# Reading a nanobody interface on CbpM

The surface of the chaperone modulator CbpM from Burkholderiales that this nanobody covers is mostly helical, with loop segments near the N-terminus. It mixes hydrophobic side chains with acidic and basic ones.

Target sequence: MSQPPTDRPVGILVEEQIELSIDELGRACRCSGDWIVTLVREGVLEPADLHGGEWRFGGSALKRARRATRLLRDLELDVTGLALALDLLDRIDTLQQRLAELEHRGLPPPS

Starting nanobody: QVQLQESGGGLVQPGGSLRLSCAASGSISGINWMGWYRQAPGKQREQVATIISEDLTRYADSVKGRFTISRDNAKNTVYLQMNSLKPEDTAVYYCNANLDVGIFSSETSWGQGTQVTVSS

Folding the sequences together gives this model.
């Protein structure tokens, strides 16, 4: 994340202002702390920091964990399928951002 | 697509109270967090309070015990009850939210800001 949006206060990355422990993230996602640990070990989540030997999670991890938990509930994916689904969703987000940029420049969207 | 509309700012005497409201509108399927930041003249913007769930709130040390954040999920609205206001609380207060706007995406949005002035 190299630049904030133009309507954003300068120098604030809101995702970095949020700091959650494993147990807090589990509560926010209605899942167990053990499941959060599994997601980190499988590379689905990345903790933002370590404090006293404990993982801390920011807003980006919160969003991704909530999305992951909903996908599991709705689609009954295993962890490998979950990781693939999340990567595909990230790619869709990227493509949608590029499409919005092209429309801003007055270029027609790809059909 | 998501818009945040703030209300409740104004001029108040020290020791007074204000209640800020911020309503999110648009196609919203979920709330990841909502909260309040403030920026005083000549200072950097700072977190005031954030609500992630009913049992998961965060407050700046300077406002603990005086300010209360709450959320009405049915209305996609966050409130900041500000009691025992002090002159150092004078700032522009900004609503912030990260909201799910579809199956695939979320948006971080900011309000326009509402001025809170605490002076006699």
């Amino acid at each position: 994340m190299s630049q904030p949006p133009t309507d954003r206060p300068v120098g604030i990355l809101v995702e970095e202002q949020i700091e959650l422990s494993i147990d807090e993230l589990g509560r926010a996602c209605r899942c167990s702390g053990d499941w959060i640990v599994t997601l980190v070990r499988e590379g689905v989540l990345e903790p933002a920091d370590l404090h006293g030997g404990e993982w801390r999670f920011g807003g980006s991890a919160l969003k991704r964990a909530r999305r992951a938990t909903r996908l599991l509930r709705d689609l009954e994916l295993d962890v490998t399928g979950l990781a693939l689904a999340l990567d595909l969703l990230d790619r869709i987000d990227t493509l949608q951002q590029r499409l919005a940029e092209l429309e801003h420049r007055g270029l027609p969207p790809p059909s | 697509q998501v818009q945040l509309q703030e209300s409740g700012g104004g001029l108040v005497q020290p020791g007074g109270s204000l209640r800020l409201s911020c309503a999110a509108s648009g196609s919203i399927s979920g709330i990841n967090w909502m909260g309040w930041y403030r920026q005083a003249p000549g200072k950097q913007r700072e977190q005031v309070a954030t609500i992630i769930s009913e049992d998961l709130t965060r407050y700046a040390d300077s406002v603990k015990g005086r300010f209360t954040i709450s959320r009405d999920n049915a209305k996609n609205t966050v409130y900041l009850q500000m009691n025992s206001l002090k002159p150092e609380d004078t700032a522009v207060y900004y609503c912030n939210a990260n909201l799910d706007v579809g199956i695939f995406s979320s948006e971080t949005s900011w309000g326009q800001g509402t001025q809170v002035t605490v002076s006699s």

Every structure and outcome here comes from computation, and no affinity has been measured. Residues are numbered sequentially along each chain, not by an antibody scheme. Substitutions are always in the binder, and each mutant is compared with the template, the best design so far.

## 1. L56F+N98V+F104N

Problem: Binder L56 in CDR2 rests on target L20, E24 and A28. In CDR3, N98 touches target K63, while F104 contacts target L89 and forms a backbone hydrogen bond with R67. Does L56F+N98V+F104N make a better or a worse predicted binder?

Solution: A far worse one, with no reliable pose predicted. With the substitutions made together, none can be singled out.

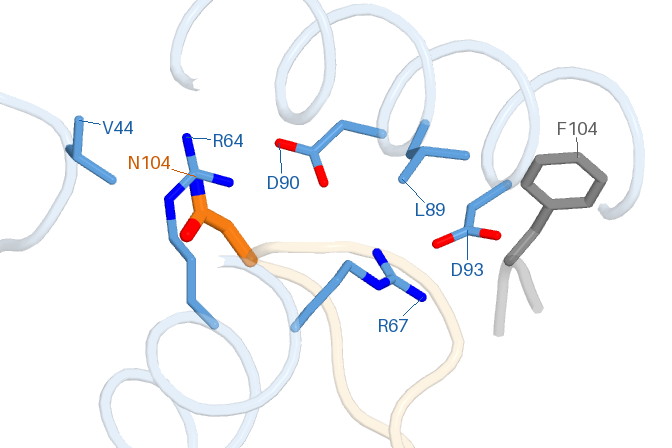
F104N laid onto the template's pose near target R67, L89 and D93, with the old side chain gray, the new one orange and target residues blue. Here and below, any dashes link polar atoms that lie close in one sampled model; the text follows the consensus of the predictions, so the two can differ.

## 2. L56F

Problem: Binder L56 lies against target L20, E24 and A28. If only predicted improvements are worth making, does L56F qualify?

Solution: It does not; predicted binding falls sharply and the pose becomes uncertain. A rigid aromatic ring probably fits poorly where leucine sits. This substitution could by itself account for mutant 1.

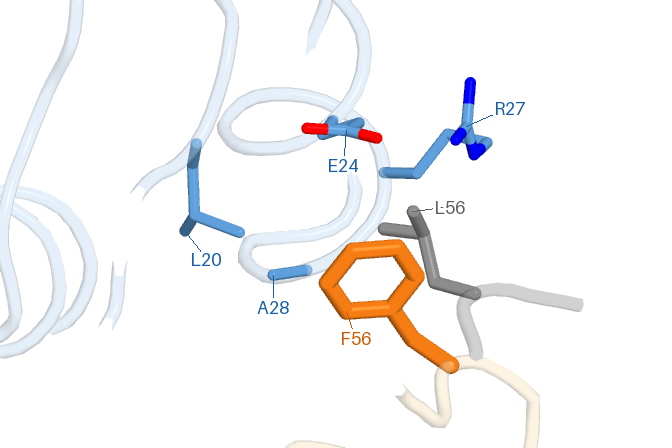
L56F with target L20, E24, R27 and A28.

## 3. I52D+L56N

Problem: Binder I52 in CDR2 contacts target L20 and L62 and has a backbone hydrogen bond with R66. Nearby, binder L56 shares target L20. Is I52D+L56N expected to enhance or reduce affinity?

Solution: It is expected to reduce it greatly, and no dependable pose emerges. Polar groups facing the target's leucines would likely shed water without finding partners, though the two effects cannot be separated.

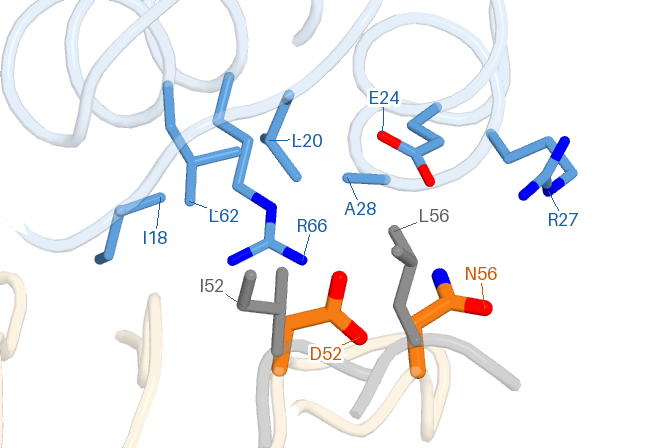
I52D+L56N laid onto the template's pose near target L20, E24, A28 and L62.

## 4. N32F+I52S+L56V

Problem: Binder N32 in CDR1 touches target K63 and makes a backbone hydrogen bond with R66, while binder I52 and L56 cover target L20. Does N32F+I52S+L56V reduce predicted binding?

Solution: Yes, severely, and the binder cannot be placed with confidence. Shortening both CDR2 side chains may uncover the hydrophobic patch, but the new ring at 32 could also contribute.

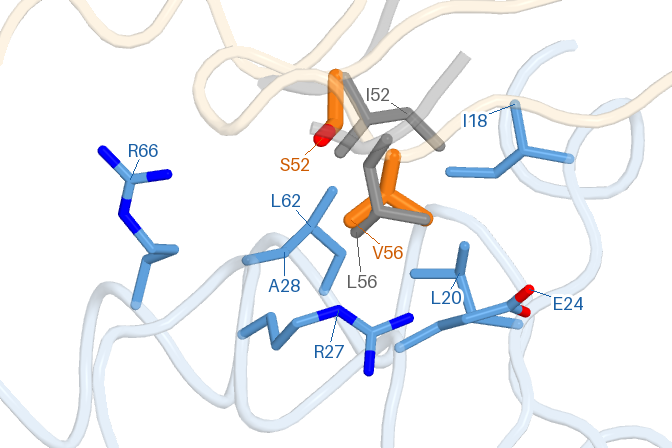
L56V and I52S with target L20, E24, A28, L62 and R66.

## 5. I103L

Problem: Binder I103 in CDR3 only grazes target R67. What is the expected outcome of I103L relative to the template?

Solution: Likely comparable, so the template stays. L103 gains a backbone hydrogen bond with target R70, but exchanging these isomers seems to matter little at the edge of the interface.

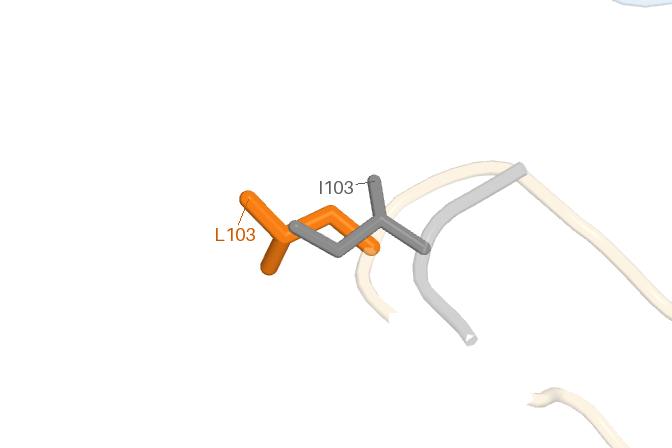
I103L, with no target residue close enough to be drawn.

## 6. L56M+N96L+F104Y

Problem: Binder L56 meets target L20, E24 and A28, N96 in CDR3 meets target V14, and F104 meets target R67 and L89. Does L56M+N96L+F104Y weaken predicted binding?

Solution: Yes, it does. Y104 adds contacts with target R70 and L71 and a hydrogen bond to D74, and L96 still touches target V14. However, M56 trades target L20 for R27, and binder N32 and N98 leave target K63. The losses may outweigh the gains, with no single substitution clearly responsible.

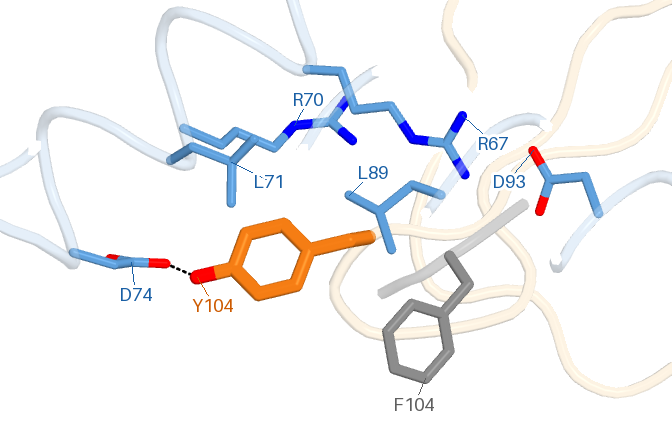
F104Y with target R67, R70, L71, D74 and L89.

## 7. I52F

Problem: Binder I52 sits on target L20 and L62, with a backbone hydrogen bond to R66. Is the predicted binder better or worse with I52F?

Solution: Neither; it stays comparable, and the template is kept. F52 holds target L62 and reaches I18 and A28, giving up L20 and R66. Binder S53 and E54 gain polar contacts with target R27 and R30, while some CDR1 and framework contacts lapse. The patch appears to accommodate a larger hydrophobic group here.

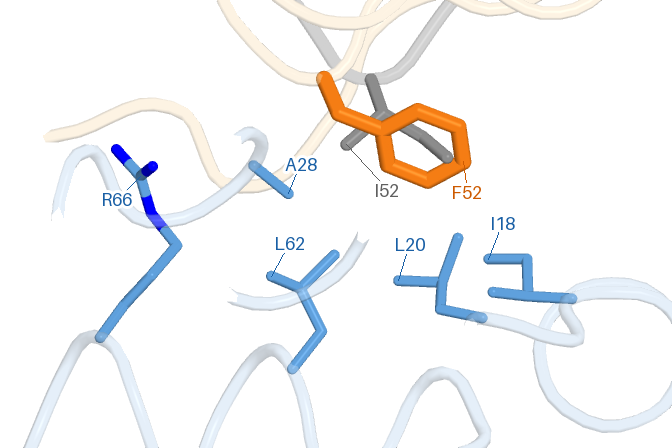
I52F with target I18, L20, A28, L62 and R66.

## 8. W33K

Problem: Binder W33 in CDR1 spreads across target V14, E15, I18, G59, L62 and K63. Does W33K earn a place as a predicted improvement?

Solution: No; predicted binding drops steeply, leaving no credible pose. A thin, charged lysine probably cannot replace the broad indole ring, which bridges separate segments of the target.

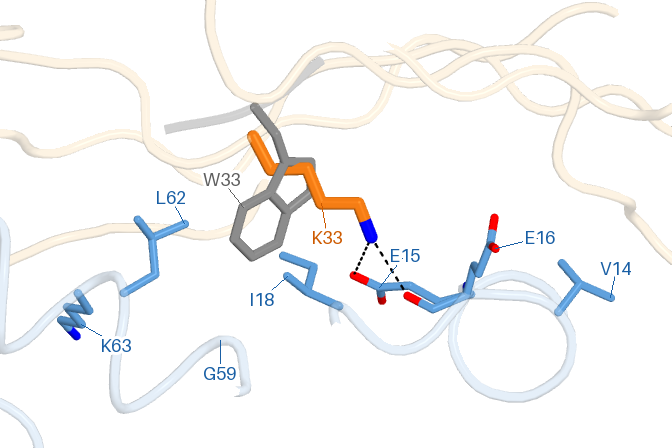
W33K with target V14, E15, I18, G59, L62 and K63.

## 9. R58K+T108N

Problem: Binder R58 in CDR2 forms a salt bridge with target E24 and a hydrogen bond to the backbone of E19. Binder T108 in CDR3 brushes target E15. Should R58K+T108N raise or lower predicted affinity?

Solution: It is expected to raise it, and this mutant becomes the template. K58 preserves both interactions, and N108 lightly touches target V14 and E15. Binder I31 loses its backbone hydrogen bond with target R66, and binder N98 leaves target K63. These contacts do not explain the gain or show which substitution provides it.

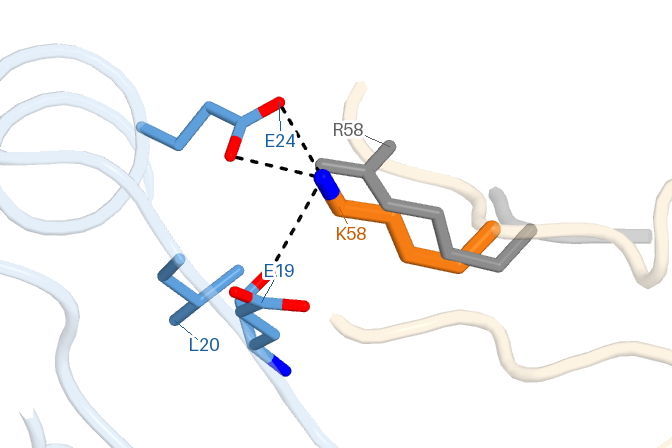
R58K with target E19, L20 and E24.

## 10. N96R+D100N+S105R

Problem: In CDR3, N96 touches target V14, D100 forms a salt bridge with target R70, and S105 skims target R67 and D93. Does N96R+D100N+S105R lower predicted binding?

Solution: Yes, by a wide margin, and the pose shifts. R96 and R105 form salt bridges with target E16 and D93, but the bridge to R70 disappears. Binder W33 also slips off target V14 and E15, and binder Y37 off target I12. The new charge pairs seem to come at the cost of central packing.

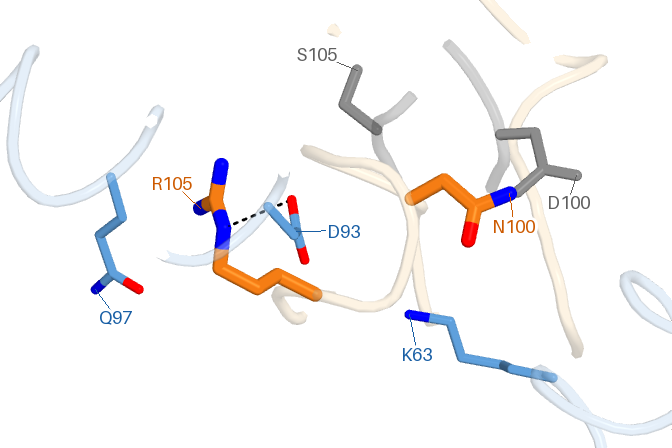
S105R and D100N near target K63, D93 and Q97, with the old binder laid onto the new pose.

## 11. I31T+I52Q

Problem: Binder I31 in CDR1 now has only marginal contact with target R66, while I52 contacts target L20, L62 and R66. How is I31T+I52Q expected to compare with the template?

Solution: Likely much impaired, with no trustworthy pose. A polar glutamine on the hydrophobic patch is a plausible cause, although neither substitution is tested alone.

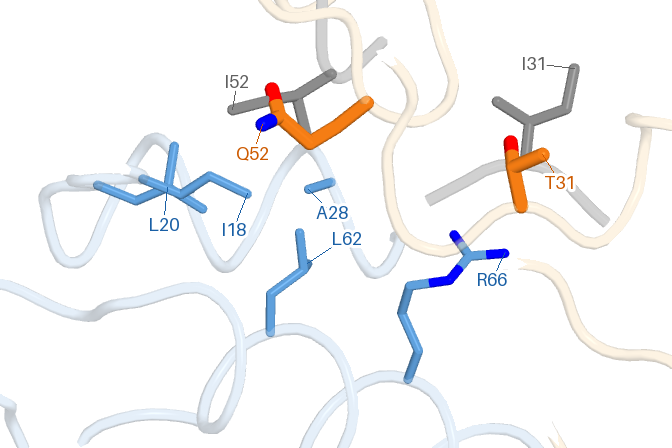
I52Q and I31T with target I18, L20, L62 and R66.

## 12. I31Y

Problem: Binder I31 lies at the fringe of target R66. Does I31Y weaken modelled binding?

Solution: No, modelled binding looks unaffected, and the template stands. Y31 is just as loosely engaged, so its ring probably finds little to rest on. Elsewhere, binder I52 gains target I18 and binder L56 loses target A28.

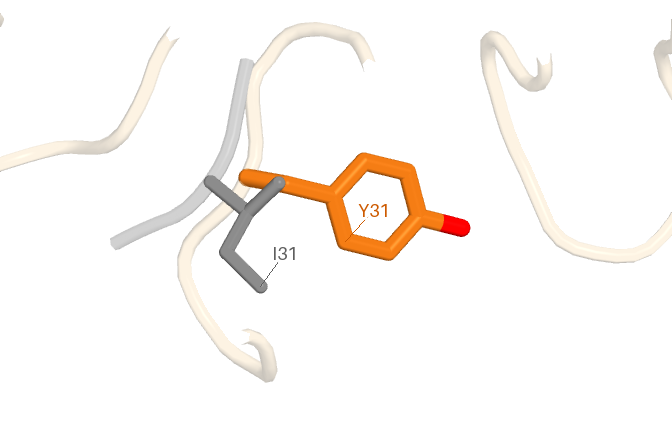
I31Y, with no target residue near enough to be shown.

## 13. N96F

Problem: Binder N96 rests against target V14. Does N96F give a better or a worse binder in the prediction?

Solution: A worse one. F96 still touches only V14, and binder Y37 gains a hydrogen bond to target Q17, so the contacts do not explain the decline. Crowding is possible, since the leucine and arginine tried here are also bulkier than asparagine and also appear in lower-ranked mutants.

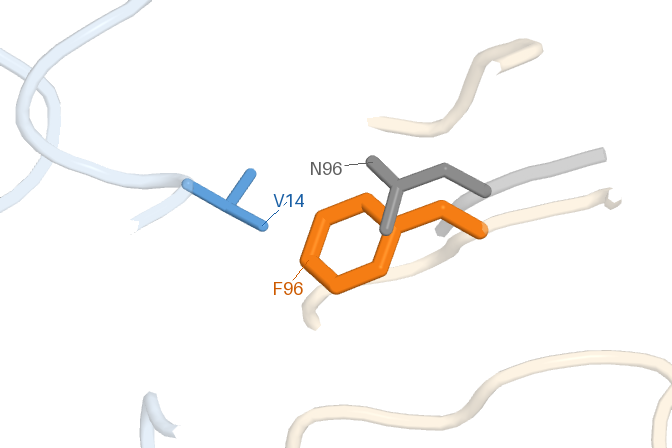
N96F with target V14.

## 14. I52L+L56N+N108S

Problem: Binder I52 and L56 together cover target L20, A28 and L62, and binder N108 is in faint contact with target V14 and E15. Does I52L+L56N+N108S qualify as a predicted gain?

Solution: It does not; predicted binding is far lower and no convincing pose remains. L56N, shared with mutant 3, is a suspect because it removes a hydrophobic side chain from the patch, but it is never isolated.

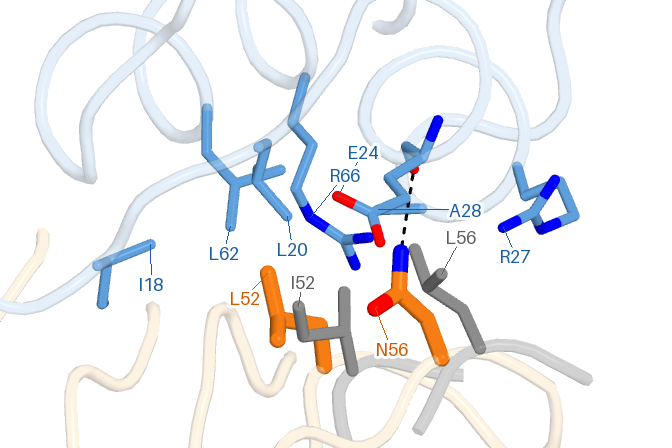
I52L and L56N with target L20, E24, A28, L62 and R66.

## 15. D100E+I103L+F104A

Problem: Binder D100 pairs with target R70, I103 grazes target R67, and F104 contacts target L89 with a backbone hydrogen bond to R67. Is D100E+I103L+F104A expected to be affinity-enhancing or affinity-reducing?

Solution: It is expected to be enhancing, and it becomes the template. E100 forms salt bridges with both target R67 and R70, plausibly through its longer reach. L103 makes a backbone hydrogen bond with R70, and A104 keeps L89 while losing the bond to R67. I103L alone was neutral on an earlier template, which hints at the other substitutions without separating them.

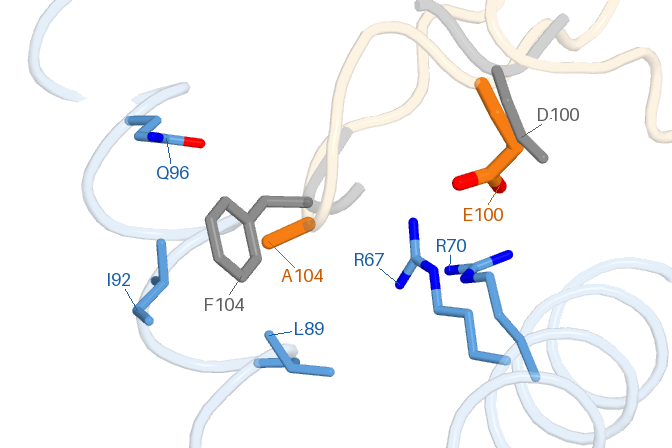
F104A and D100E with target R67, R70 and L89.

## 16. I31A

Problem: Binder I31 still makes only glancing contact with target R66. Does I31A reduce predicted binding?

Solution: No, predicted binding increases, and this mutant becomes the template. A31 is equally marginal against R66, so the contacts offer no explanation. With tyrosine neutral here, bulk seems to add nothing, and alanine may simply suit the loop's shape.

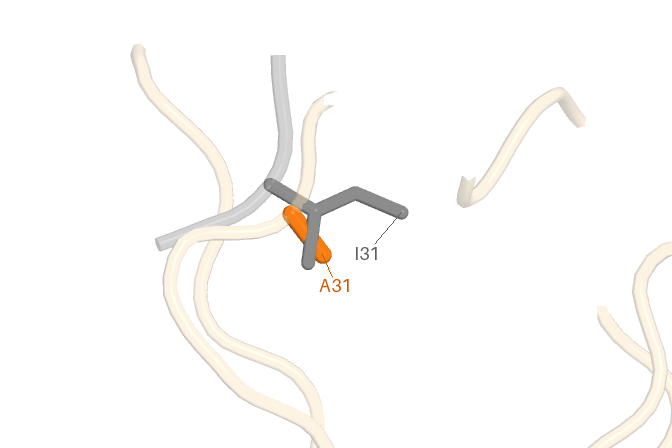
I31A, with no target residue within drawing range.

## 17. N32S+W33Y+S53D

Problem: Binder N32 contacts target K63 and R66, and W33 spans target V14, E15, I18, G59, L62 and K63. Binder S53 in CDR2 just reaches target R66. What outcome is expected for N32S+W33Y+S53D?

Solution: Likely far below the template, with a shifted pose. Y33 retains only target E15 and I18, and S32 merely brushes target L62 and R66. D53 forms a salt bridge with target R30, while binder E100 exchanges target R67 for R66 and binder A104 leaves target L89. The smaller ring may anchor CDR1 less well, though the other substitutions could share responsibility.

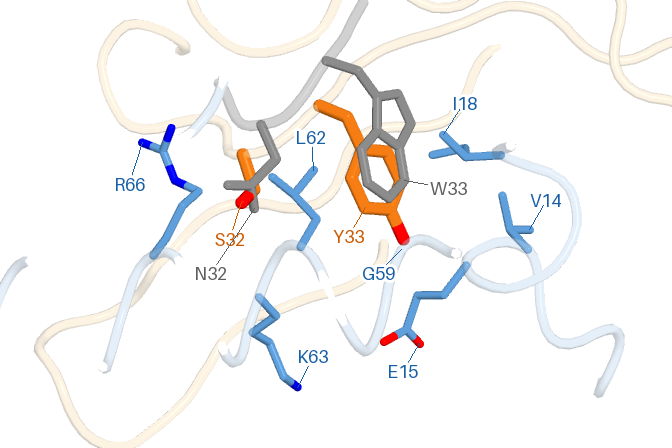
W33Y and N32S with target V14, E15, I18, L62, K63 and R66.

## The best design

Mutant 16 is the best overall, carrying I31A+R58K+D100E+I103L+F104A+T108N. It ranks far above the starting nanobody, and its interface is predicted with confidence.

Final sequence: QVQLQESGGGLVQPGGSLRLSCAASGSISGANWMGWYRQAPGKQREQVATIISEDLTKYADSVKGRFTISRDNAKNTVYLQMNSLKPEDTAVYYCNANLEVGLASSENSWGQGTQVTVSS

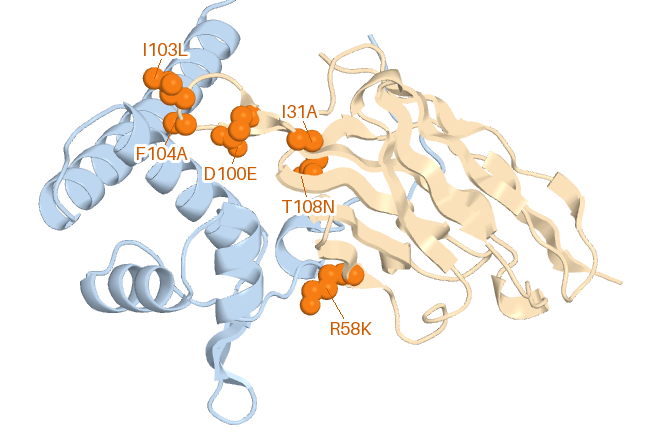
The final complex, with the target pale blue, the binder pale orange and side chains that differ from the start as orange spheres.

## What CbpM wants from a binder

The predictions favor a hydrophobic center. Binder W33 spans target V14, I18 and L62, with N32 beside it at target K63 and R66. Binder position 52 suits isoleucine or phenylalanine, and position 56 does best with leucine near target E24 and A28. Framework Y37, R45 and W110 cover the target's P9, I12 and V14 region, although they are never varied.

Around this center, the predictions favor complementary charges: lysine at binder 58 for target E24, and glutamate at binder 100 for target R67 and R70. Both arrive alongside other substitutions, so their individual worth is uncertain. Small side chains serve at binder 31, 96 and 104, and in the final model binder N108 forms a hydrogen bond with target E15.

The predictions disfavor lysine at binder 33 and phenylalanine at 56 or 96. Every combination that puts a polar residue at 52 or 56 also fares poorly, as do those that gain salt bridges while pulling the ring at 33 away from its hydrophobic partners.